Sequence edits in a minibinder against a bacterial DksA/TraR zinc finger protein

The target was a bacterial zinc finger DksA/TraR C4-type domain-containing protein.

Target sequence: MNVDLTHFQDRIETELMRLNESLAQATTDSGAVILDQSSVGRLSRMDAMQQQAMAQGMRERLLLDKRRLQFALARIEAGTFGQCCQCDADIGVERLEIDPSAVFCFDCMVERGKE

Starting binder sequence: MKLEEPVEGIAEYIQEAIENPDNKESIRDVIDLLRQAVGASKAKSEEKRKIVKKLDRVLAALENGEESNEKIIESLEEIFLEVLELVKQ

Predicted starting complex, target first:
């Protein structure tokens, strides 16, 4: 309840829009090579496989970020945003500004990180 | 409240881990996404903490190497079904 939910909802929705644009661009770049035989020749087969692997890895990271933000938005709707998943303590606003997908408070995160 | 689609999307990450079980980073991603989904659930805190505890144990097993990655992935499949049921409440 101490968190400005409208602020975080607007921020998350903006980031989701930008992620969707990046995902659409990554898909378009992957498919834009179809018709020109230039993608077929040469040693470029090894380069194309490496480029495809890099593009797929980038797409996977963007999708992961998208899923995290979708869950953060769902936490706002459920009324659990900013509450630690372990102990229900408040997650600090400063930390949520850095990472809106945070689900553990500082103490619980430190405990997990000490392992 | 449309948690089903994001949670069902975790299955794709589990499938990736099944296909590449030596990639510990993929397994960690599944664990993180399951934690994210539990945090978004309206379920009682007690139910959420039980699942978080299972995820902690699986992560520890992965980091310590006490179980094969294949067994860890099987555990995550079971936890995934628990989370899916949790968010349907």
């Amino acid at each position: 309840m101490n968190v400005d939910l409208t602020h975080f909802q607007d921020r998350i929705e903006t980031e989701l829009m930008r992620l969707n644009e990046s995902l659409a661009q990554a898909t378009t770049d992957s498919g834009a090579v179809i018709l020109d035989q230039s993608s077929v020749g040469r040693l470029s087969r090894m380069d194309a496989m490496q480029q495809q692997a890099m593009a797929q890895g980038m797409r996977e990271r963007l999708l992961l970020d998208k899923r995290r933000l979708q869950f953060a938005l769902a936490r706002i709707e459920a009324g659990t945003f900013g509450q630690c998943c372990q102990c229900d303590a408040d997650i600090g606003v400063e930390r949520l500004e850095i990472d809106p997908s945070a689900v553990f408070c500082f103490d619980c995160m430190v405990e997990r990180g000490k392992e | 409240m449309k948690l089903e689609e994001p949670v069902e999307g975790i299955a794709e990450y589990i499938q990736e881990a099944i296909e590449n079980p030596d990639n510990k980073e993929s397994i960690r991603d599944v664990i993180d996404l399951l934690r994210q989904a539990v945090g978004a659930s309206k379920a009682k805190s007690e139910e959420k903490r039980k699942i978080v505890k299972k995820l902690d144990r699986v992560l520890a097993a992965l980091e310590n190497g006490e179980e094969s990655n294949e067994k860890i992935i099987e555990s995550l499949e079971e936890i995934f079904l628990e989370v899916l049921e949790l968010v349907k409440q």

All structures and binding effects described here were computed, and none was measured.

1. The binder edits Leu3Tyr/Ala60Lys improved predicted binding over the starting design. In helix 1, Leu3 had rested on target Phe71 and Ala74, whereas Tyr3 kept only Ala74. Position 60, in helix 3, had no lasting contact before or after. A new salt bridge between binder Glu12 and target Arg67 may have contributed, but the edited residues' own contacts did not explain the gain. Both edits were carried forward.

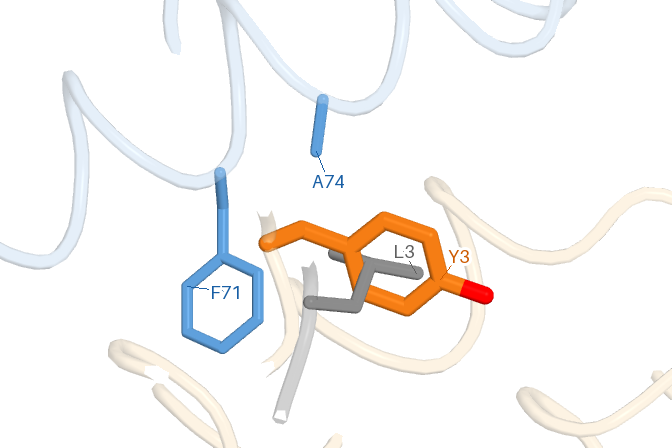
Leu3Tyr beside target Phe71 and Ala74, with the old side chain in gray, the new one in orange and target residues in blue. Each close-up shows one of several predicted models, with close polar atoms joined by dashes; the text goes by what most predictions agree on, which may be fewer bonds.

2. Tyr13Glu/Ser41Gln was predicted to be tolerated, performing about as well as the best design so far. In helix 1, Tyr13 had lain against target Leu64 and Arg67 and hydrogen-bonded to the Leu64 backbone, while Glu13 only grazed Leu64. Loop position 41 remained marginal to target Thr80. New polar contacts from binder Glu5 to target Lys66 and Gln70 may have offset the loss. Neither edit was kept.

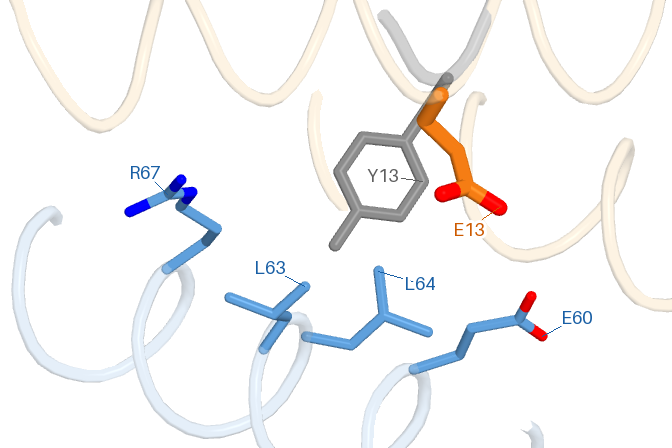
Tyr13Glu with target Glu60, Leu63, Leu64 and Arg67.

3. Tyr3Arg/Asp56Glu underperformed in silico and was discarded. Arg3 gave up the tyrosine's contact with target Ala74 and merely brushed Leu73. In helix 3, Glu56 preserved the salt bridge to target Arg112 but lay near the like-charged Glu115. Binder Glu12 also lost its bridge to target Arg67, so several small losses could have added up.

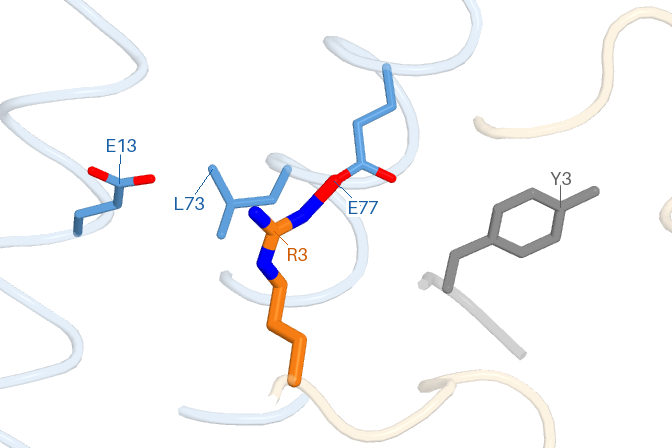
Tyr3Arg with target Glu13, Leu73 and Glu77, the old binder superimposed on the new pose.

4. Pro6Gln/Ala37Leu was predicted to be severely damaging and was rejected. Position 6 in helix 1 and position 37 in helix 2 still touched target Phe71, but binder Val7 no longer did. A polar glutamine may have suited the aromatic ring poorly, or the larger leucine may have crowded the helices around it.

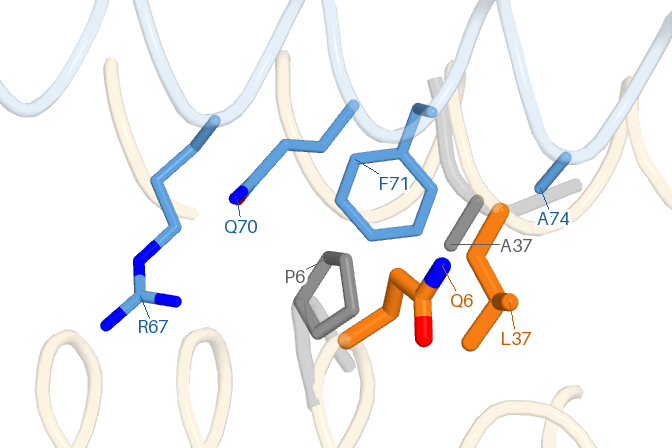
Pro6Gln/Ala37Leu with target Arg67, Gln70, Phe71 and Ala74.

5. With Lys42Phe/Arg49His, predicted binding was reduced, and the pair was dropped. In the loop, Phe42 met target Ala78 as the lysine had. In helix 3, His49 retained the arginine's packing against target Gln86 and added hydrogen bonds to the Gln86 backbone and to Asp88. These contacts did not account for the decline.

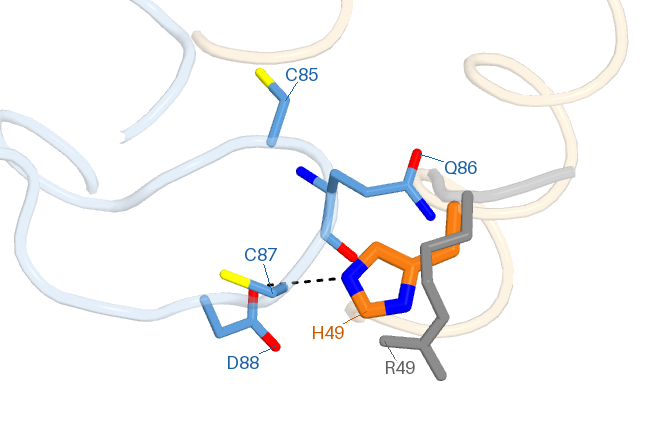
Arg49His with target Cys85, Gln86, Cys87 and Asp88.

6. Asp32Ile/Arg35Glu/Val52Leu was predicted to stabilize the complex and became the best design so far. In helix 2, Ile32 traded a salt bridge with target Arg68 for packing against it. Arg35 had faced the like-charged target Arg112, whereas Glu35 formed salt bridges with Arg112 and Lys114 and still lay against Phe104. In helix 3, Leu52 reached beyond target Phe104 to Cys85 and Gln86, and its backbone hydrogen-bonded to Arg112. Binder Asp56 shifted from bridging target Arg112 to packing against it, and binder Lys60 hydrogen-bonded to the target Glu111 backbone. Charge complementarity and fuller packing were both plausible causes, although no edit was tested alone.

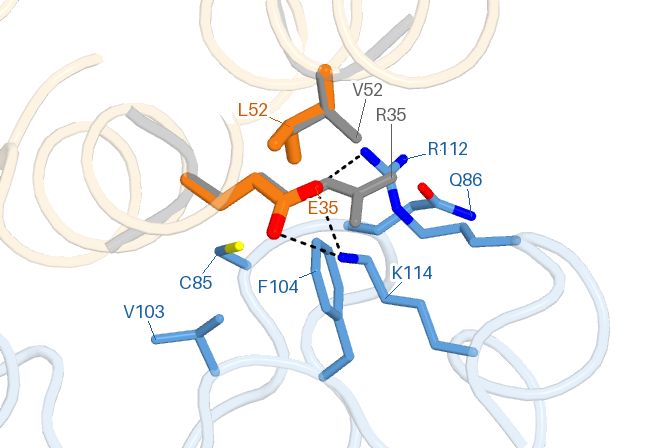
Arg35Glu/Val52Leu with target Cys85, Gln86, Val103, Phe104, Arg112 and Lys114.

7. Glu25Gln/Glu35Val/Gly39Ser, all in helix 2, reduced predicted binding and was not retained. Position 25 stayed off the interface. Val35 touched target Phe104 but could not pair with Arg112 or Lys114, and binder Leu52 lost its contacts with target Gln86 and Arg112. Ser39 kept the backbone hydrogen bond to target Thr80 and added packing with Cys85 and Val103, apparently too little to compensate.

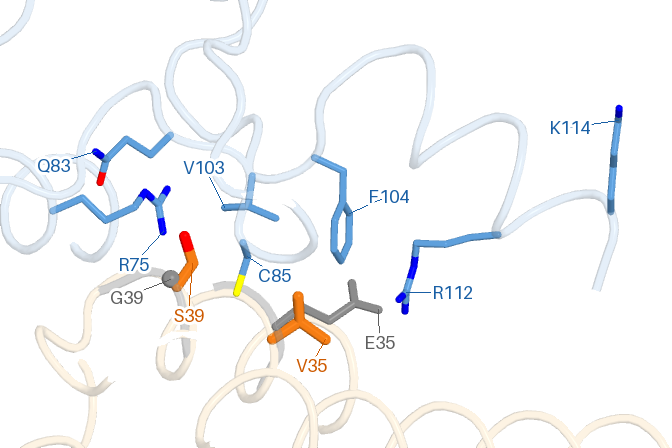
Glu35Val/Gly39Ser with target Arg75, Cys85, Val103, Phe104, Arg112 and Lys114.

8. Leu33Gln/Lys48Leu/Leu59Glu was predicted to destabilize the complex severely and was discarded. No reliable binding arrangement emerged, so the new contacts were unknown. In helix 2, Leu33 had nestled against target Leu64, Arg67 and Phe71, while Lys48 and Leu59 in helix 3 had been peripheral. A polar amide in that largely nonpolar site was the likeliest liability.

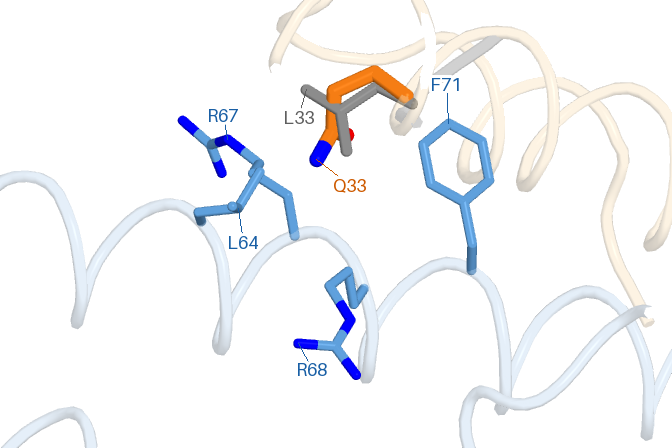
Leu33Gln, superimposed on the earlier design's pose, with target Leu64, Arg67, Arg68 and Phe71.

9. Glu25Ala/Lys60Ser underperformed the best design so far in silico and was set aside. Position 25 had no stable target contact in either form. Ser60 lost the hydrogen bond that the longer lysine had made to the target Glu111 backbone, and binder Leu52 lost its bond to target Arg112. This suggested that the lysine helped secure helix 3.

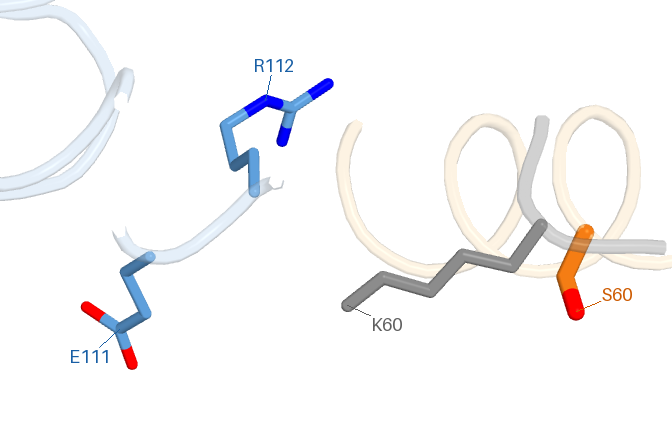
Lys60Ser with target Glu111 and Arg112.

10. For Ile10His/Glu35Ala, predicted binding was sharply reduced, and neither edit was adopted. The binder could not be placed with confidence. The edits replaced a hydrophobic helix 1 partner of target Phe71 and removed the carboxylate that had paired with target Arg112 and Lys114, so both regions may have been weakened at once.

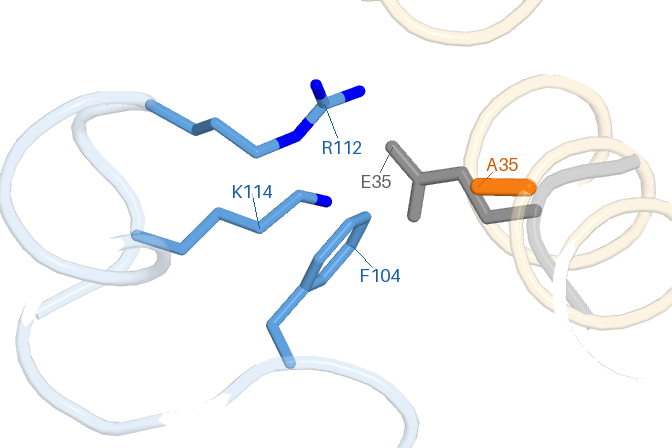
Glu35Ala, superimposed on the earlier design's pose, with target Phe104, Arg112 and Lys114.

11. Glu35Gln/Ser41Gln was predicted to be strongly damaging and was dropped. Gln35 stayed against target Phe104 but formed no salt bridge with Arg112 or Lys114. Binder Ile32 and Leu52 lost their contacts with target Arg68 and Arg112, respectively. Gln41 hardly reached target Thr80 and had been tolerated in variant 2, which pointed to the missing charge at position 35, since glutamine otherwise resembles glutamate.

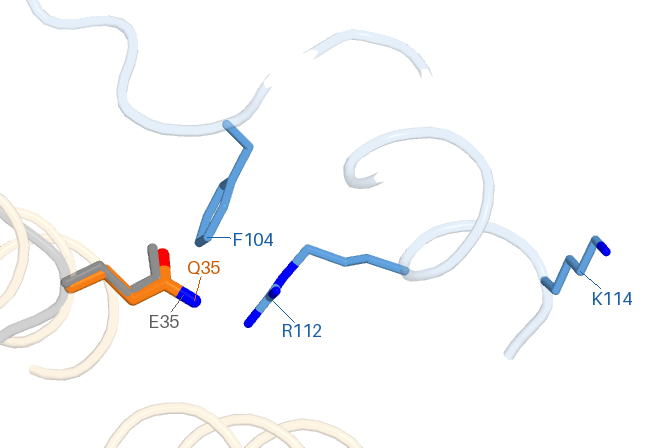
Glu35Gln with target Phe104, Arg112 and Lys114.

12. Tyr13Phe/Lys48Tyr underperformed by a wide margin in silico and was not kept. Position 13 moved from target Arg67 to Leu63 and Leu64, and Tyr48 lost the lysine's faint contact with target Thr80 and Cys85. Binder Ala40 and Lys42 left target Ala74 and Ala78, and binder Glu35 lost its bridge to target Lys114. Despite some new packing elsewhere, the binder seemed to have shifted unfavorably, and neither edit could be singled out.

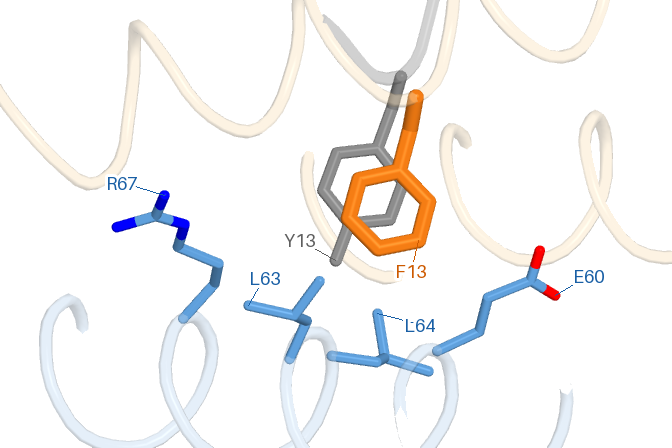
Tyr13Phe with target Glu60, Leu63, Leu64 and Arg67.

13. Gln36Phe/Leu52Val was predicted to destabilize the complex greatly and was rejected. In helix 2, Phe36 kept the contacts with target Arg68 and Phe71 and added Val103, but forfeited the glutamine's side-chain hydrogen bonds to Arg75 and the Ser101 backbone. The shorter Val52 touched only target Phe104, and binder Glu35 lost its bridge to target Lys114. A bulky ring between arginines and thinner packing from helix 3 could each have been costly.

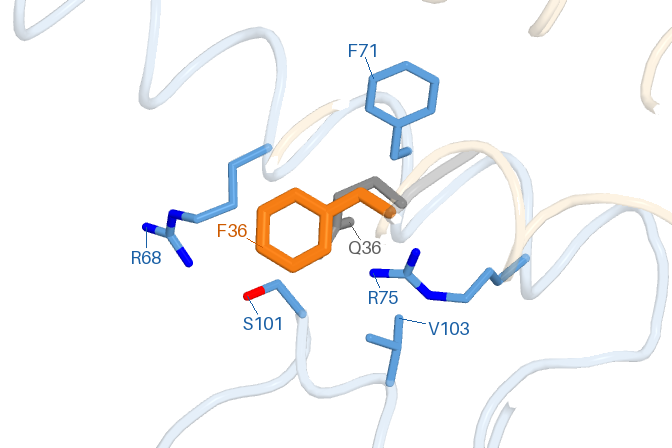
Gln36Phe with target Arg68, Phe71, Arg75, Ser101 and Val103.

14. Glu35Val/Leu59Asp reduced predicted binding and was discarded. As in variant 7, Val35 kept target Phe104 but gave up the salt bridges to Arg112 and Lys114. Asp59 only skimmed target Lys114, so its charge apparently did not substitute for that of Glu35. Binder Lys60 also lost its hydrogen bond to target Glu111.

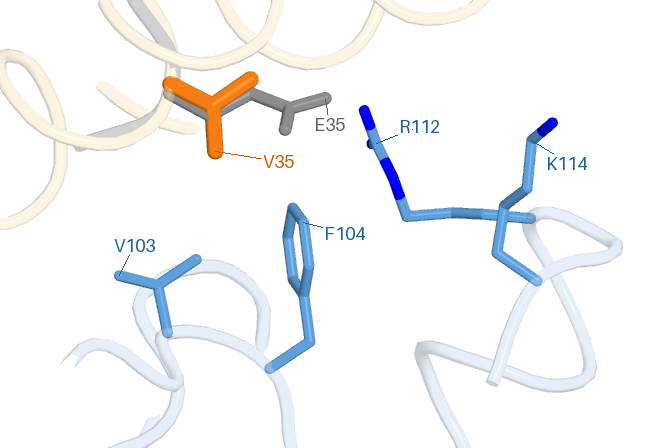
Glu35Val with target Val103, Phe104, Arg112 and Lys114.

15. Asp29Met/Leu33Gln was predicted to be highly damaging and was not carried forward. In helix 2, Met29 touched target Leu64 as the aspartate had. Gln33 retained Leu64 but lost Arg67 and Phe71, and binder Ile32 came away from target Arg68. Together with variant 8, this suggested that the site needed a nonpolar side chain at position 33.

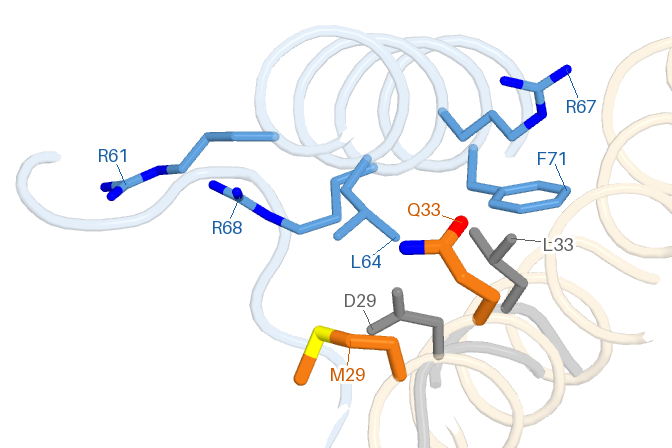
Asp29Met/Leu33Gln with target Arg61, Leu64, Arg67, Arg68 and Phe71.

16. With Leu33Phe/Leu52Lys, predicted binding was greatly reduced, and the variant was dropped. It yielded no trustworthy model of the complex. Phenylalanine may have been too bulky for the space between target Leu64, Arg67 and Phe71, while lysine would have put a positive charge against target Phe104 and close to Arg112.

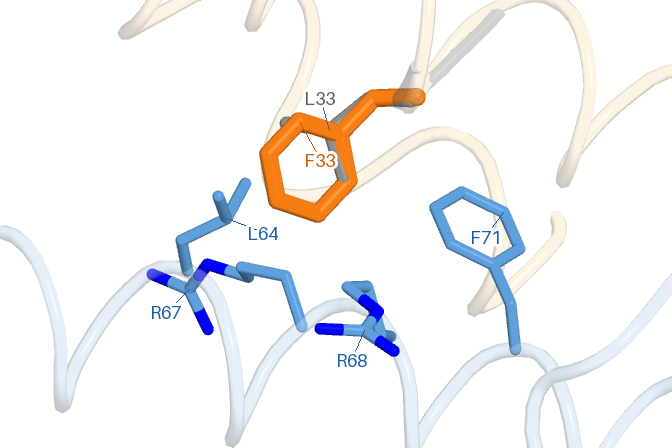
Leu33Phe, superimposed on the earlier design's pose, with target Leu64, Arg67, Arg68 and Phe71.

17. Pro6Leu/Gln36Asp was predicted to be advantageous and became the best design so far. Leu6 met target Gln70 and Phe71 as proline had, with a side chain generally better suited to a helix. Binder Tyr3 gained contact with target Phe71, while binder Tyr13 left target Arg67. Asp36 exchanged the glutamine's side-chain hydrogen bonds to target Arg75 and Ser101 for a salt bridge with Arg68, keeping the Phe71 contact and its own backbone bond to Arg75. Better charge pairing, closer cover of Phe71, or both may have been responsible.

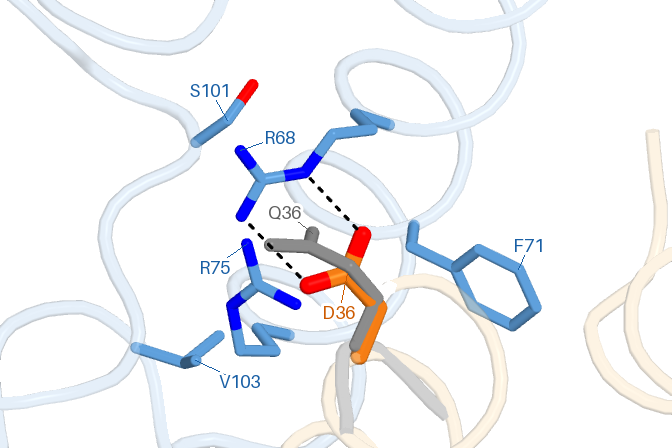
Gln36Asp with target Arg68, Phe71, Arg75, Ser101 and Val103.

18. Leu6Ala/Val38Gly was predicted to destabilize the complex markedly and was rejected. No dependable pose was obtained. Alanine probably covered less of target Gln70 and Phe71 than leucine had. Val38 had made no persistent target contact, but a flexible glycine there may have weakened helix 2.

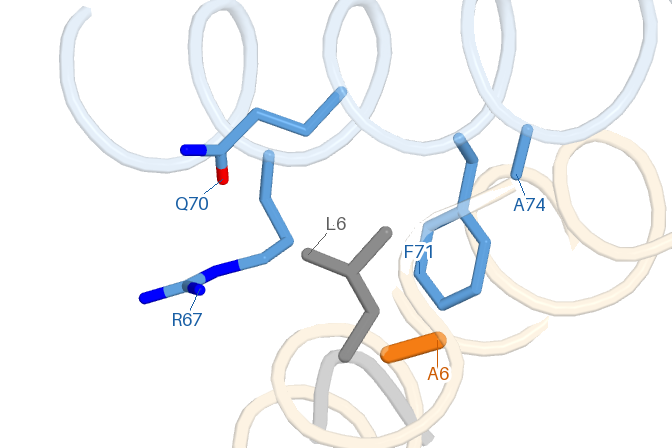
Leu6Ala, superimposed on the earlier design's pose, with target Arg67, Gln70, Phe71 and Ala74.

19. Tyr3Pro/Ser45Gly/Asp56Glu left predicted binding essentially unchanged and was not adopted. Pro3 lost the tyrosine's contacts with target Phe71 and Ala74, and Gly45 in helix 3 lost a slight contact with target Asp88. Binder Arg49 also gave up its polar bonds to target Gln86 and Asp88. Glu56 added a salt bridge to its packing against target Arg112, which may have balanced these losses, or the lost contacts may have mattered little.

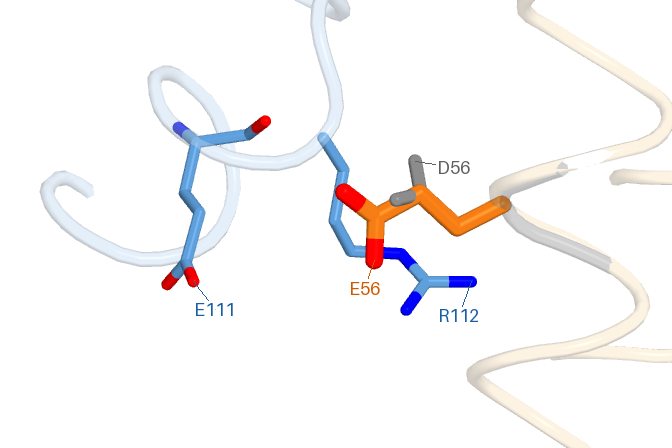
Asp56Glu with target Glu111 and Arg112.

The best design overall was variant 17, which carried Leu3Tyr/Pro6Leu/Asp32Ile/Arg35Glu/Gln36Asp/Val52Leu/Ala60Lys. It far outperformed the starting design in silico, and its interface was predicted with confidence.

Final binder sequence: MKYEELVEGIAEYIQEAIENPDNKESIRDVIILLEDAVGASKAKSEEKRKILKKLDRVLKALENGEESNEKIIESLEEIFLEVLELVKQ

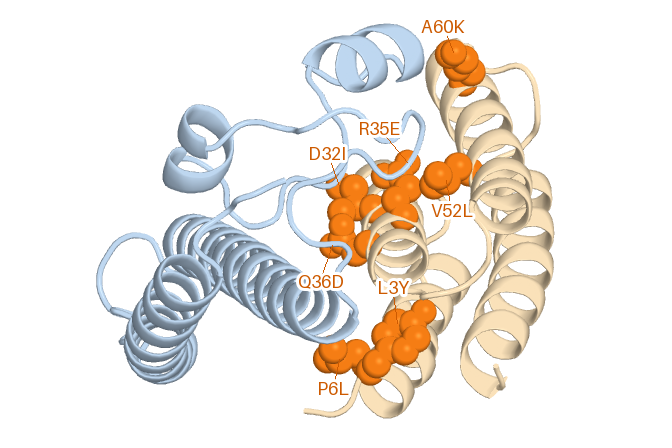
The final complex, with the target in pale blue, the binder in pale orange and side chains that differ from the start as orange spheres.

The predictions favored nonpolar cover of target Phe71 by binder Leu6, Val7, Ile10, Leu33 and Ala37, with Leu33 also reaching target Leu64 and Arg67. Near target Cys85 and Phe104, they favored leucine at binder position 52. Around these patches, acidic side chains suited the target's basic residues: binder Glu35 paired with Arg112 and Lys114, and binder Asp36 with Arg68, against which binder Ile32 packed. Binder Lys60, long enough to reach the target Glu111 backbone, appeared useful, while positions 3, 13, 41, 45 and 56 accepted some changes.

Because edits came in groups, the evidence was firmest where results recurred. The predictions disfavored removing the negative charge at binder position 35 and replacing Leu33 or Leu52. More tentatively, they argued against polar residues at positions 6 and 10, alanine at 6, bulky residues at 36 and 37, and glycine at 38.